# Mutations in an antibody Fv designed against Acinetobacter RraB

The target was RraB, an inhibitor of ribonuclease E, from the Acinetobacter calcoaceticus/baumannii complex. The site was a mostly helical surface combining hydrophobic side chains with charged and polar ones.

Target sequence: PEIMQIISNNAVIENLEKHGDSLEIARPVDHWIYFKNKSDQAIFLELIKPLGFEIVQQNEIKDRTDSPYQLQISRIDHVNHHAIDTCTLQLWKFAQQVNAEYDGCLLYTS

Starting Fv: VH: EVQLQQPGPVLVKPGPSVKISCKASGFSLTALLIHWVKQSHGKSLEWIGLVETVFGQPYYNQQFKGKATLTVDTSSSTAYMDLNSLTSEDSAVYYCTRGGVDNPTFSVWGTGTTVTVSS VL: QIVLTQSPALMAASPGEKVTITCSVSSSISTSYLHWYQQKSETSPKPWIYGTSNLVSGVPVRFSGSGSGTSYSLTISSMEAEDAATYYCQQDSELPYTFGGGTKLEIK

Predicted starting complex, target first:
């Protein structure tokens, strides 16, 4: 599970490099987490509060039956392998605490 | 009943350290934040820092970095604050608080521990 | 860091009098991040108002909160003796979390 998240991060970073990104500029990094209920989402938001994320959206996805509550958060981060892996694994581990699904991150091209 | 229990008043000498416990009862320390707050006599409240209970990661107010060490032992449902190198400036009431889901930040307050540093 | 300045530092009010306590914030914050606590002598602070205007369960309806941006207030529509206490505002918009200096409210 942790190894699979690192492999996914590598793919995202490799895609940026393929599009000519130098990876030296800190930029918004978006993350998506899906919850079974609003209570679990609230616990997750409390746990990450000291990490300085902005809440972009909180939605209920009507057709998603397993974990319908979507959270999108964003923070300016450096996008080197170490920084992205550290951030995503931390979020993934907090999501596991509340049986939530950390879906991944999106890095924007420069 | 949800409670954070702290020891009663302590009198300590300048120089050594003191470790203040904060024992949770009526709820689990498994996925939340425990904050610590200093209240000097005649002064406002100062946020010292917090520890999250998943990994035990502390976050400090810069003013207290090096002075306070925050830890948690989930097996005993107890958070700790260690104040080192005590001086008379450390004489205060110290509270632990539980971070609030939804509201407010400090929803459950400990009973408070008065620390008096004297020679 | 965000500095909260309360005014007045000390005041007294007669029973039945309207009381307003203010909290000035050094930079604009969302109303969701401004909270009030009541503290009586020899006791821990108690949550009182959260998110600017929401009363904590059990707080008398004579209390209200309002404000936005950099200016917030706590109001008691009709002072009662039990309302004598020190009131603190607090923000959790960004680290370090900070408190106002307090307003001590006494009964005349």
């Amino acid at each position: 599970p942790e190894i699979m998240q690192i492999i996914s991060n590598n793919a995202v970073i490799e895609n940026l490099e393929k599009h000519g990104d130098s990876l030296e500029i800190a930029r918004p990094v978006d993350h998506w987490i899906y919850f079974k209920n609003k209570s679990d989402q609230a616990i997750f938001l409390e746990l990450i509060k000291p990490l300085g994320f902005e809440i972009v959206q909180q939605n209920e996805i009507k057709d998603r039956t397993d974990s319908p509550y979507q959270l999108q958060i964003s923070r300016i981060d450096h996008v080197n392998h170490h920084a992205i892996d550290t951030c995503t694994l931390q979020l993934w581990k907090f999501a596991q605490q509340v049986n939530a699904e950390y879906d991944g991150c999106l890095l924007y091209t420069s | 009943e949800v409670q954070l229990q702290q020891p009663g008043p302590v009198l300590v000498k300048p120089g050594p350290s003191v470790k203040i416990s904060c024992k949770a009862s009526g709820f689990s320390l498994t996925a939340l934040l425990i904050h610590w707050v200093k209240q000097s006599h005649g002064k406002s409240l100062e946020w010292i820092g917090l520890v999250e209970t998943v990994f035990g990661q502390p976050y400090y107010n810069q003013q207290f970095k090096g002075k306070a060490t925050l830890t948690v032992d989930t097996s005993s449902s107890t958070a700790y604050m260690d104040l080192n190198s005590l001086t008379s400036e450390d004489s205060a009431v110290y509270y632990c608080t539980r971070g609030g889901v939804d509201n407010p930040t400090f929803s459950v307050w400990g009973t408070g521990t008065t620390v008096t540093v004297s020679s | 860091q965000i500095v909260l300045t309360q005014s007045p530092a000390l005041m007294a009010a007669s029973p039945g009098e309207k009381v307003t306590i203010t909290c000035s914030v050094s930079s604009s914050i969302s109303t969701s991040y401004l909270h009030w606590y009541q503290q009586k002598s020899e006791t821990s602070p108690k949550p009182w108002i959260y998110g600017t205007s929401n009363l904590v369960s059990g707080v008398p309806v004579r209390f209200s909160g309002s404000g936005s941006g950099t200016s917030y207030s706590l109001t008691i529509s009709s002072m009662e003796a039990e309302d004598a206490a020190t009131y603190y505002c607090q923000q959790d918009s960004e680290l370090p979390y900070t408190f106002g200096g307090g307003t001590k409210l006494e009964i005349k």

Every structure and effect on binding described here came from computation, not experiment. Residues are numbered sequentially along each chain, not by an antibody scheme. Each round mutated the template, meaning the best design up to that point.

In the starting model, the heavy chain's CDR-H2 loop covered a hydrophobic patch made of target Leu47, Pro50, Leu51 and Phe94. From CDR-L3, light Leu95 also touched target Pro50, and light Asp92 formed a salt bridge with target Lys49.

## Round 1: heavy Gly100Asp/Asp102Gly

In CDR-H3, heavy Gly100 grazed target Glu46, while heavy Asp102 had no stable contact. Exchanging their identities made the design rank lower, and the template was kept. The variant could not be placed reliably on the target, but moving a carboxylate toward target Glu46 may have caused repulsion.

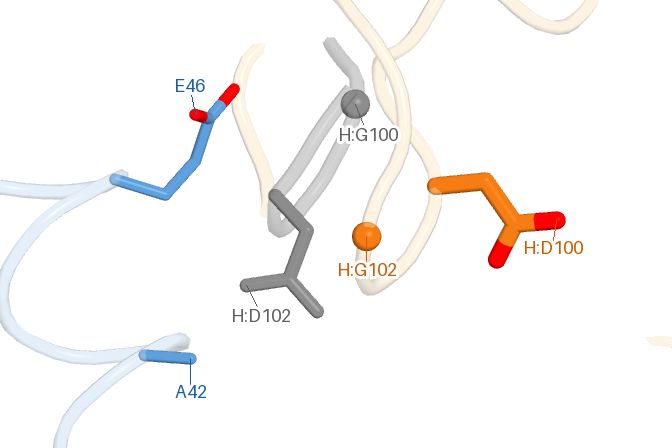
Heavy Gly100Asp/Asp102Gly overlaid on the template's pose near target Ala42 and Glu46, with old side chains gray, new ones orange and target residues blue. Only one of the repeated predictions is pictured each time, with dashes for its possible hydrogen bonds; only those that persist from model to model count as bonds in the text.

## Round 2: light Tyr97Phe

This mutation removed the hydroxyl from light Tyr97, a CDR-L3 residue that only brushed target Lys49. It was predicted to be very damaging and was dropped. The binding mode became uncertain. So faint a contact did not explain the loss, although the hydroxyl might have helped organize nearby loops.

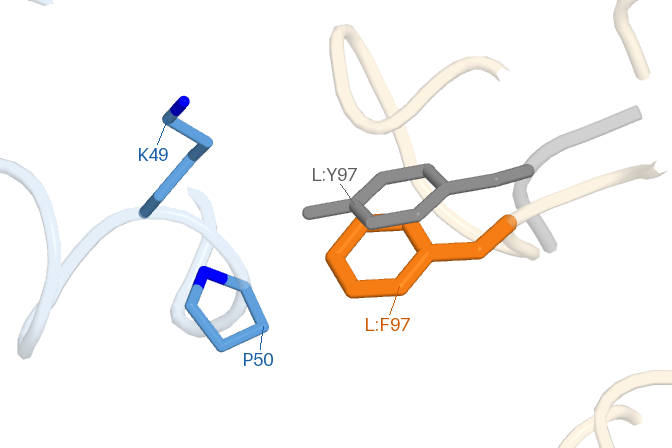
Light Tyr97Phe with target Lys49 and Pro50.

## Round 3: heavy Phe55Trp/Val101Ile

Two side chains were enlarged: heavy Phe55, which lay against target Lys93 and Phe94, and heavy Val101, which touched target Ala42. The pair ranked lower than the template and was set aside. No dependable complex emerged. Crowding was a plausible cause, at either position or both.

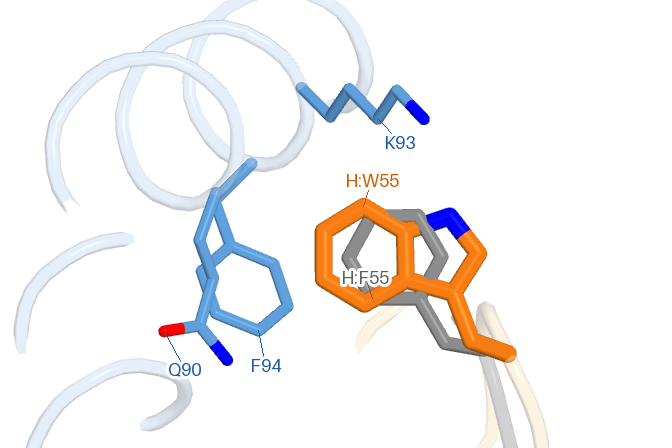
Heavy Phe55Trp overlaid on the template's pose near target Gln90, Lys93 and Phe94.

## Round 4: heavy Val54Phe/Phe55Glu

Heavy Val54, nestled among target Leu47, Phe94 and Gln97, became aromatic, while heavy Phe55, beside target Lys93 and Phe94, became acidic. The variant was predicted to bind much more weakly and was discarded. Its placement was unresolved. A ring may not have fitted the valine's space, and glutamate may have been a poor cover for a nonpolar surface.

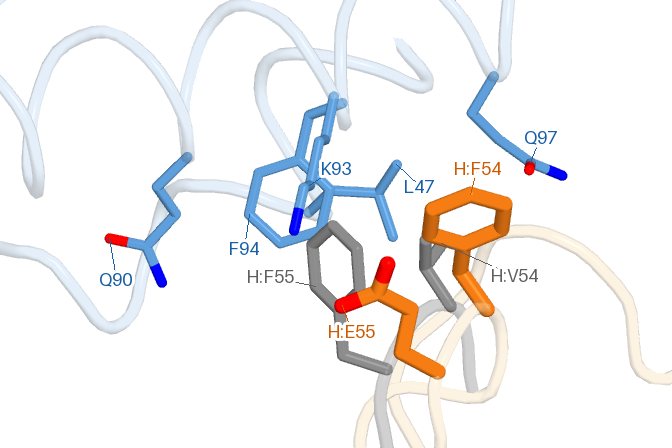
Heavy Val54Phe/Phe55Glu with target Leu47, Gln90, Lys93, Phe94 and Gln97.

## Round 5: heavy Val54Arg/Gly100Asn

Arginine replaced heavy Val54 on the hydrophobic patch, and asparagine replaced heavy Gly100 near target Glu46. The result ranked far lower, leaving the starting design as the template. There was no trustworthy model of its contacts. Burying a long, charged side chain is usually costly, though the loss of glycine's backbone freedom could also have mattered.

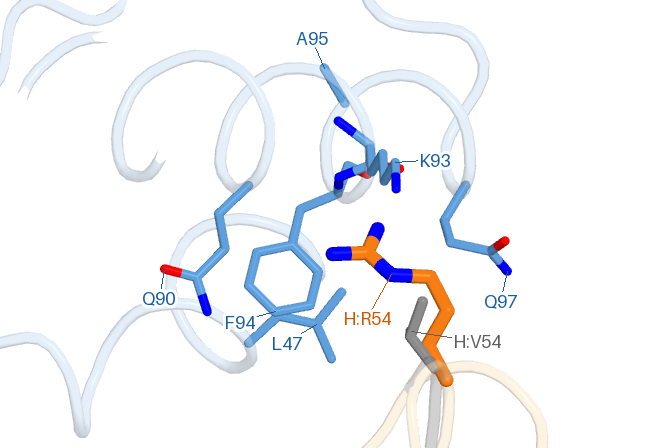
Heavy Val54Arg overlaid on the template's pose among target residues including Leu47, Lys93, Phe94 and Gln97.

## Round 6: heavy Phe55Leu

The ring of heavy Phe55, resting on target Lys93 and Phe94, gave way to a smaller, branched side chain. This was predicted to be advantageous, and the variant became the template. Heavy Leu55 kept both contacts and added target Gln90. Leucine probably followed the helix surface more closely while remaining hydrophobic.

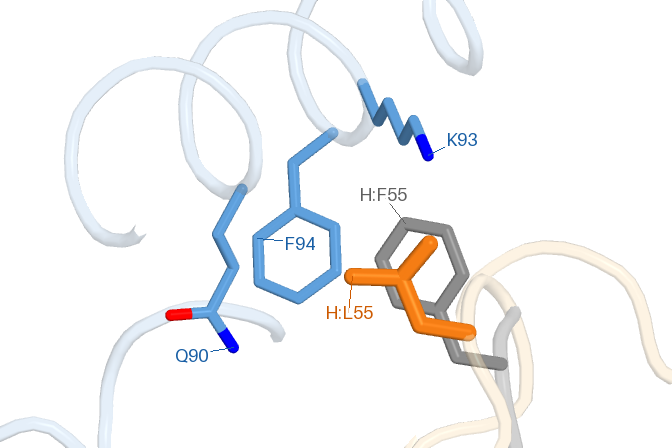
Heavy Phe55Leu with target Gln90, Lys93 and Phe94.

## Round 7: heavy Thr30Lys/Asp102Pro

Heavy Thr30 in CDR-H1 hydrogen-bonded through its backbone to target Gln97, whereas heavy Asp102 had no lasting partner on the target. With lysine and proline in their places, the design ranked higher, and both were carried forward.

Heavy Lys30 made the same backbone bond and heavy Pro102 made no steady contact, so the contacts did not explain the gain. Proline may have stiffened CDR-H3, or the more positive net charge may have helped.

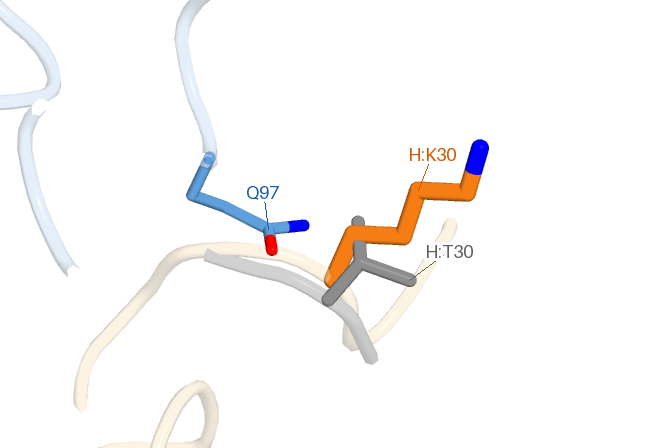
Heavy Thr30Lys with target Gln97.

## Round 8: heavy Glu52Ser

Heavy Glu52 in CDR-H2, which leaned against target Phe94, was shortened to serine. Predicted binding was much weaker, so glutamate stayed. The Fv adopted a different orientation, with heavy Ser52 touching target Leu47 and hydrogen-bonding to target Gln97. The longer side chain had probably supported the original arrangement, and the new bond did not make up for it.

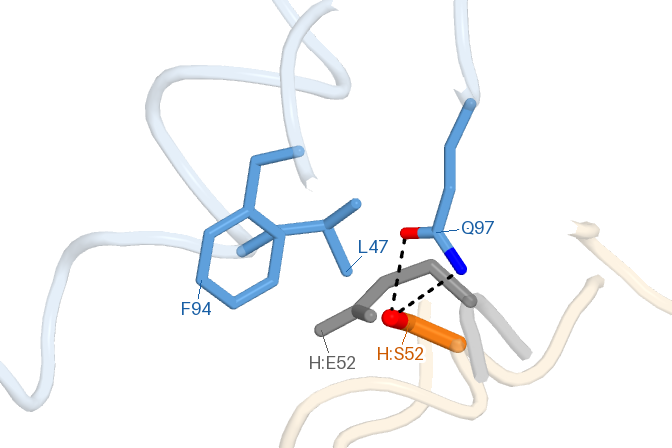
Heavy Glu52Ser with target Leu47, Phe94 and Gln97, the template overlaid on the variant's pose.

## Round 9: heavy Gly99Asn/light Ser30Arg

Asparagine replaced heavy Gly99, which skimmed target Glu46, and arginine replaced light Ser30, a CDR-L1 residue without a stable contact. This design was predicted to bind more tightly and became the template.

Light Arg30 reached a target strand to form a salt bridge with Glu54, while heavy Asn99 still only skimmed target Glu46. Heavy Asn103 gained a backbone hydrogen bond to target Glu46 and a hydrogen bond to target Lys49, and heavy Val54 picked up target Lys93. Heavy Leu33, Leu55 and Tyr59 lost their packing against target Glu46, Phe94 and Pro50, respectively. The new polar bonds likely outweighed those losses, but neither mutation was tested alone.

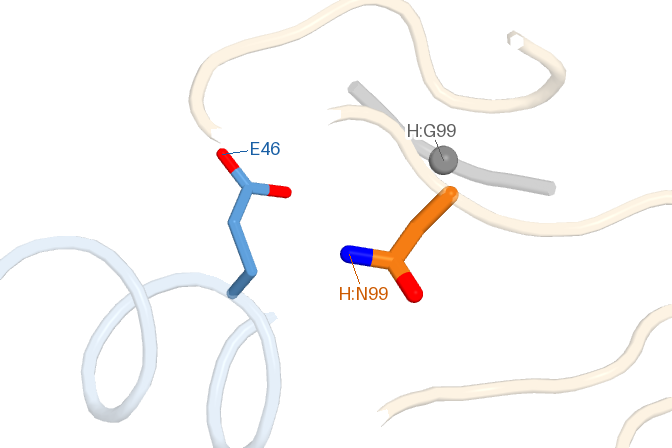
Heavy Gly99Asn with target Glu46.

## Round 10: light Arg30Asn/Tyr97Ile

Light Arg30, paired with target Glu54, became asparagine, and light Tyr97, by now resting on target Pro50, became isoleucine. The combination ranked far lower and was rejected. Neither new residue held a steady contact, and heavy Asn103 lost its backbone bond to target Glu46, while heavy-chain packing rearranged. Removing both light-chain anchors probably loosened that side of the interface.

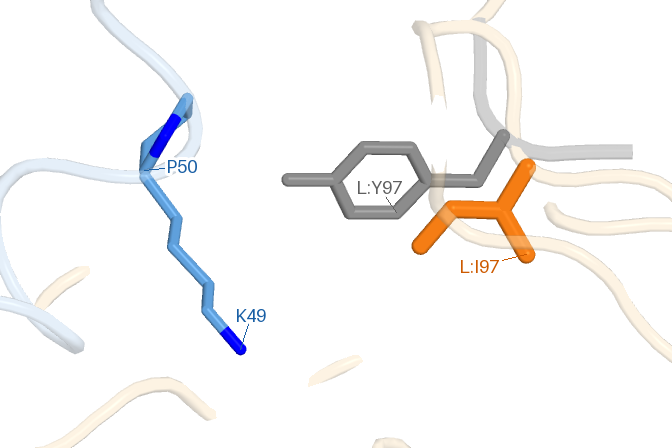
Light Tyr97Ile with target Lys49 and Pro50.

## Round 11: heavy Leu33Trp/Val54Phe

Aromatic rings replaced heavy Leu33, which touched target Leu47 and Pro50, and heavy Val54, which touched target Leu47, Lys93, Phe94 and Gln97. Together they were predicted to be severely damaging, and neither was kept. No clear binding mode was found. Both positions bordered target Leu47, so the rings may have overfilled that region.

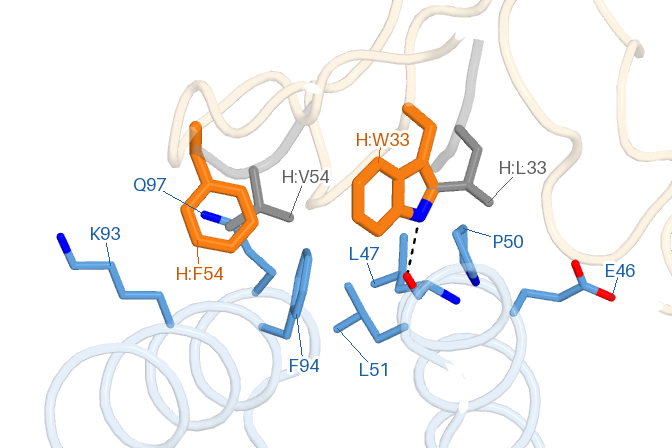
Heavy Leu33Trp/Val54Phe among target residues including Leu47, Pro50, Phe94 and Gln97.

## Round 12: heavy Leu32Ala/light Arg30Tyr

Heavy Leu32, in marginal contact with target Leu47, was trimmed to alanine, and light Arg30, the partner of target Glu54, became tyrosine. The variant ranked far below the template, which was retained. The Fv shifted, neither new side chain engaged the target steadily, and heavy Asn103 lost its backbone bond to target Glu46. The missing salt bridge was one likely cause, and weaker internal support for CDR-H1 was another possibility.

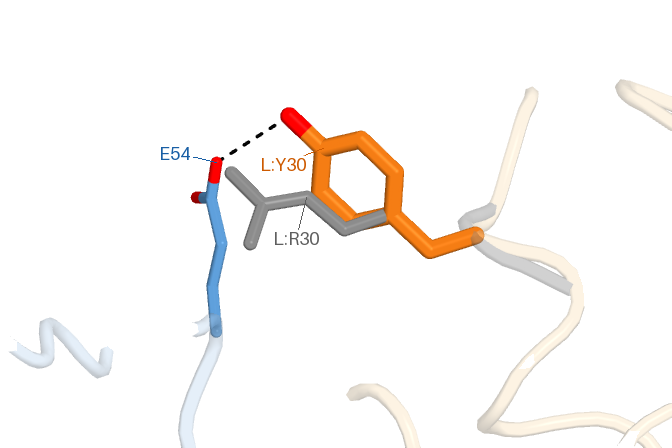
Light Arg30Tyr with target Glu54, the template overlaid on the variant's pose.

## Round 13: heavy Val54Met

Methionine replaced heavy Val54 amid target Leu47, Lys93, Phe94 and Gln97. This single mutation was predicted to weaken binding greatly, and valine remained. The complex could not be modelled with confidence. As methionine is also nonpolar, the position seemed to need valine's compact shape, which fitted the earlier variants containing phenylalanine or arginine there.

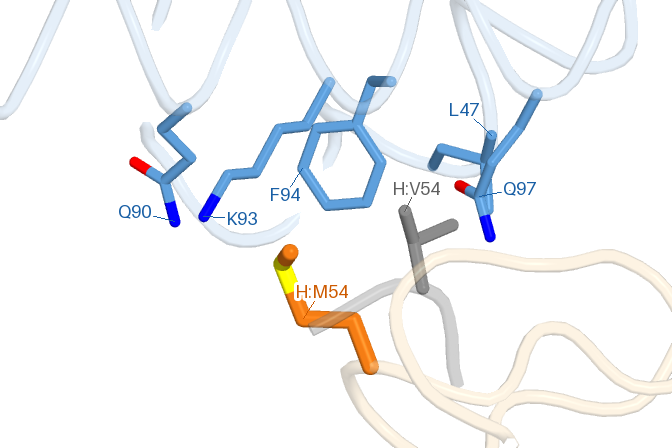
Heavy Val54Met with target Leu47, Gln90, Lys93, Phe94 and Gln97.

## Round 14: heavy Ala31Val/light Arg30Lys

Heavy Ala31, lightly touching target Ile43, Leu47, Gln97 and Val98, grew to valine, while light Arg30, bridged to target Glu54, became lysine. The design ranked lower and was not adopted.

Heavy Val31 packed against target Gln97, but the backbone bond from heavy Lys30 to that residue disappeared, alongside other packing changes. Light Lys30 scarcely reached target Glu54. This suggested that the bridge relied on arginine's length and broad guanidinium group as well as its charge, although either mutation could have caused the drop.

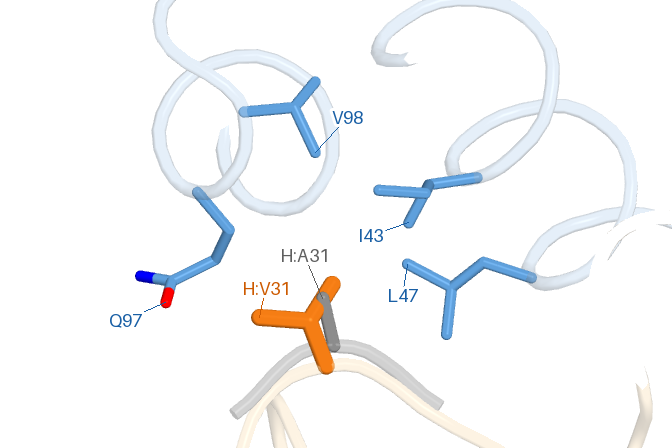
Heavy Ala31Val with target Ile43, Leu47, Gln97 and Val98.

## Round 15: heavy Leu32Trp/light Asp92Tyr

Tryptophan replaced heavy Leu32, at the fringe of target Leu47, and tyrosine replaced light Asp92, the salt-bridge partner of target Lys49. The variant was predicted to bind far more weakly and was discarded.

In a shifted complex, heavy Trp32 lay against target Gln97. Light Tyr92 hydrogen-bonded to that residue's backbone and met target Asn99 through packing and a backbone hydrogen bond. Heavy Lys30, Leu33 and Val54 lost contacts with target Gln97, Pro50 and Lys93, respectively. The added bulk, the lost charge pair or both probably displaced the Fv.

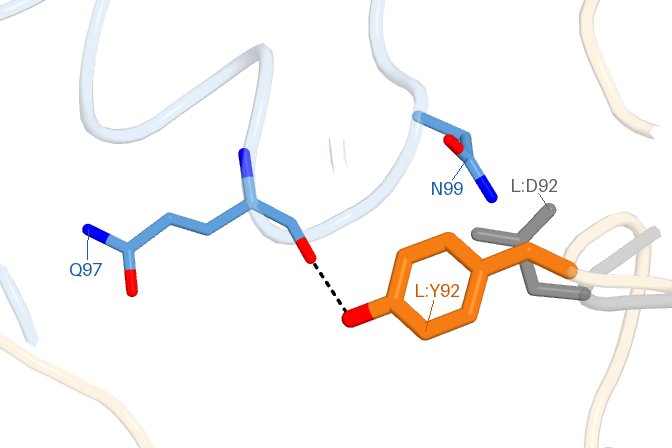
Light Asp92Tyr with target Gln97 and Asn99, the template overlaid on the variant's pose.

## Heavy Thr30Lys/Phe55Leu/Gly99Asn/Asp102Pro with light Ser30Arg

The best design was the template from round 9, which also carried the mutations from rounds 6 and 7. It ranked far higher than the starting Fv, and its interface was modelled with confidence.

Final Fv: VH: EVQLQQPGPVLVKPGPSVKISCKASGFSLKALLIHWVKQSHGKSLEWIGLVETVLGQPYYNQQFKGKATLTVDTSSSTAYMDLNSLTSEDSAVYYCTRNGVPNPTFSVWGTGTTVTVSS VL: QIVLTQSPALMAASPGEKVTITCSVSSSIRTSYLHWYQQKSETSPKPWIYGTSNLVSGVPVRFSGSGSGTSYSLTISSMEAEDAATYYCQQDSELPYTFGGGTKLEIK

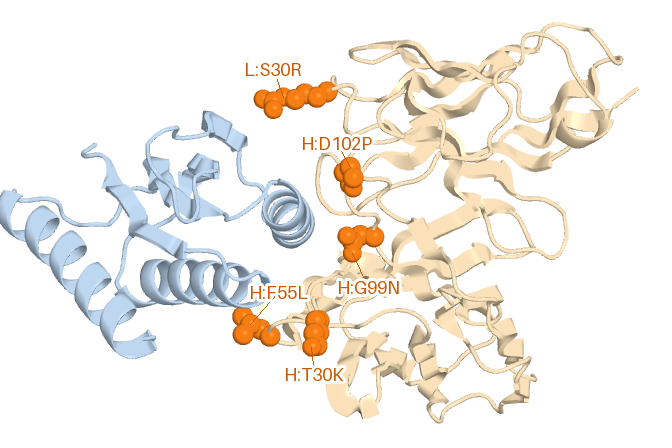
The whole final complex, with the target pale blue, the Fv pale orange and side chains that differ from the start as orange spheres.

## What the predictions favored on RraB

The predictions favored modest aliphatic side chains on the target's helices: heavy Val54 among target Leu47, Lys93, Phe94 and Gln97, heavy Leu55 on target Gln90 and Lys93, and heavy Leu33 on target Leu47 and Pro50. Heavy Leu50, light Leu95 and light Tyr97 also gathered around that proline. Heavy Glu52 lay against target Phe94, heavy Val101 covered target Ala42 and Ile43, and heavy Tyr59 touched target Leu51 while hydrogen-bonding to target Gln90.

Around this core, they favored complementary polar partners: light Arg30 for target Glu54, light Asp92 for target Lys49, heavy Asn103 for target Glu46 and Lys49, and the backbone of heavy Lys30 for target Gln97.

Single mutations argued against lengthening heavy Val54, shortening heavy Glu52 or removing the hydroxyl of light Tyr97. Paired mutations argued, less conclusively, against adding bulky aromatics to CDR-H1 and CDR-H2 or giving up either light-chain salt bridge.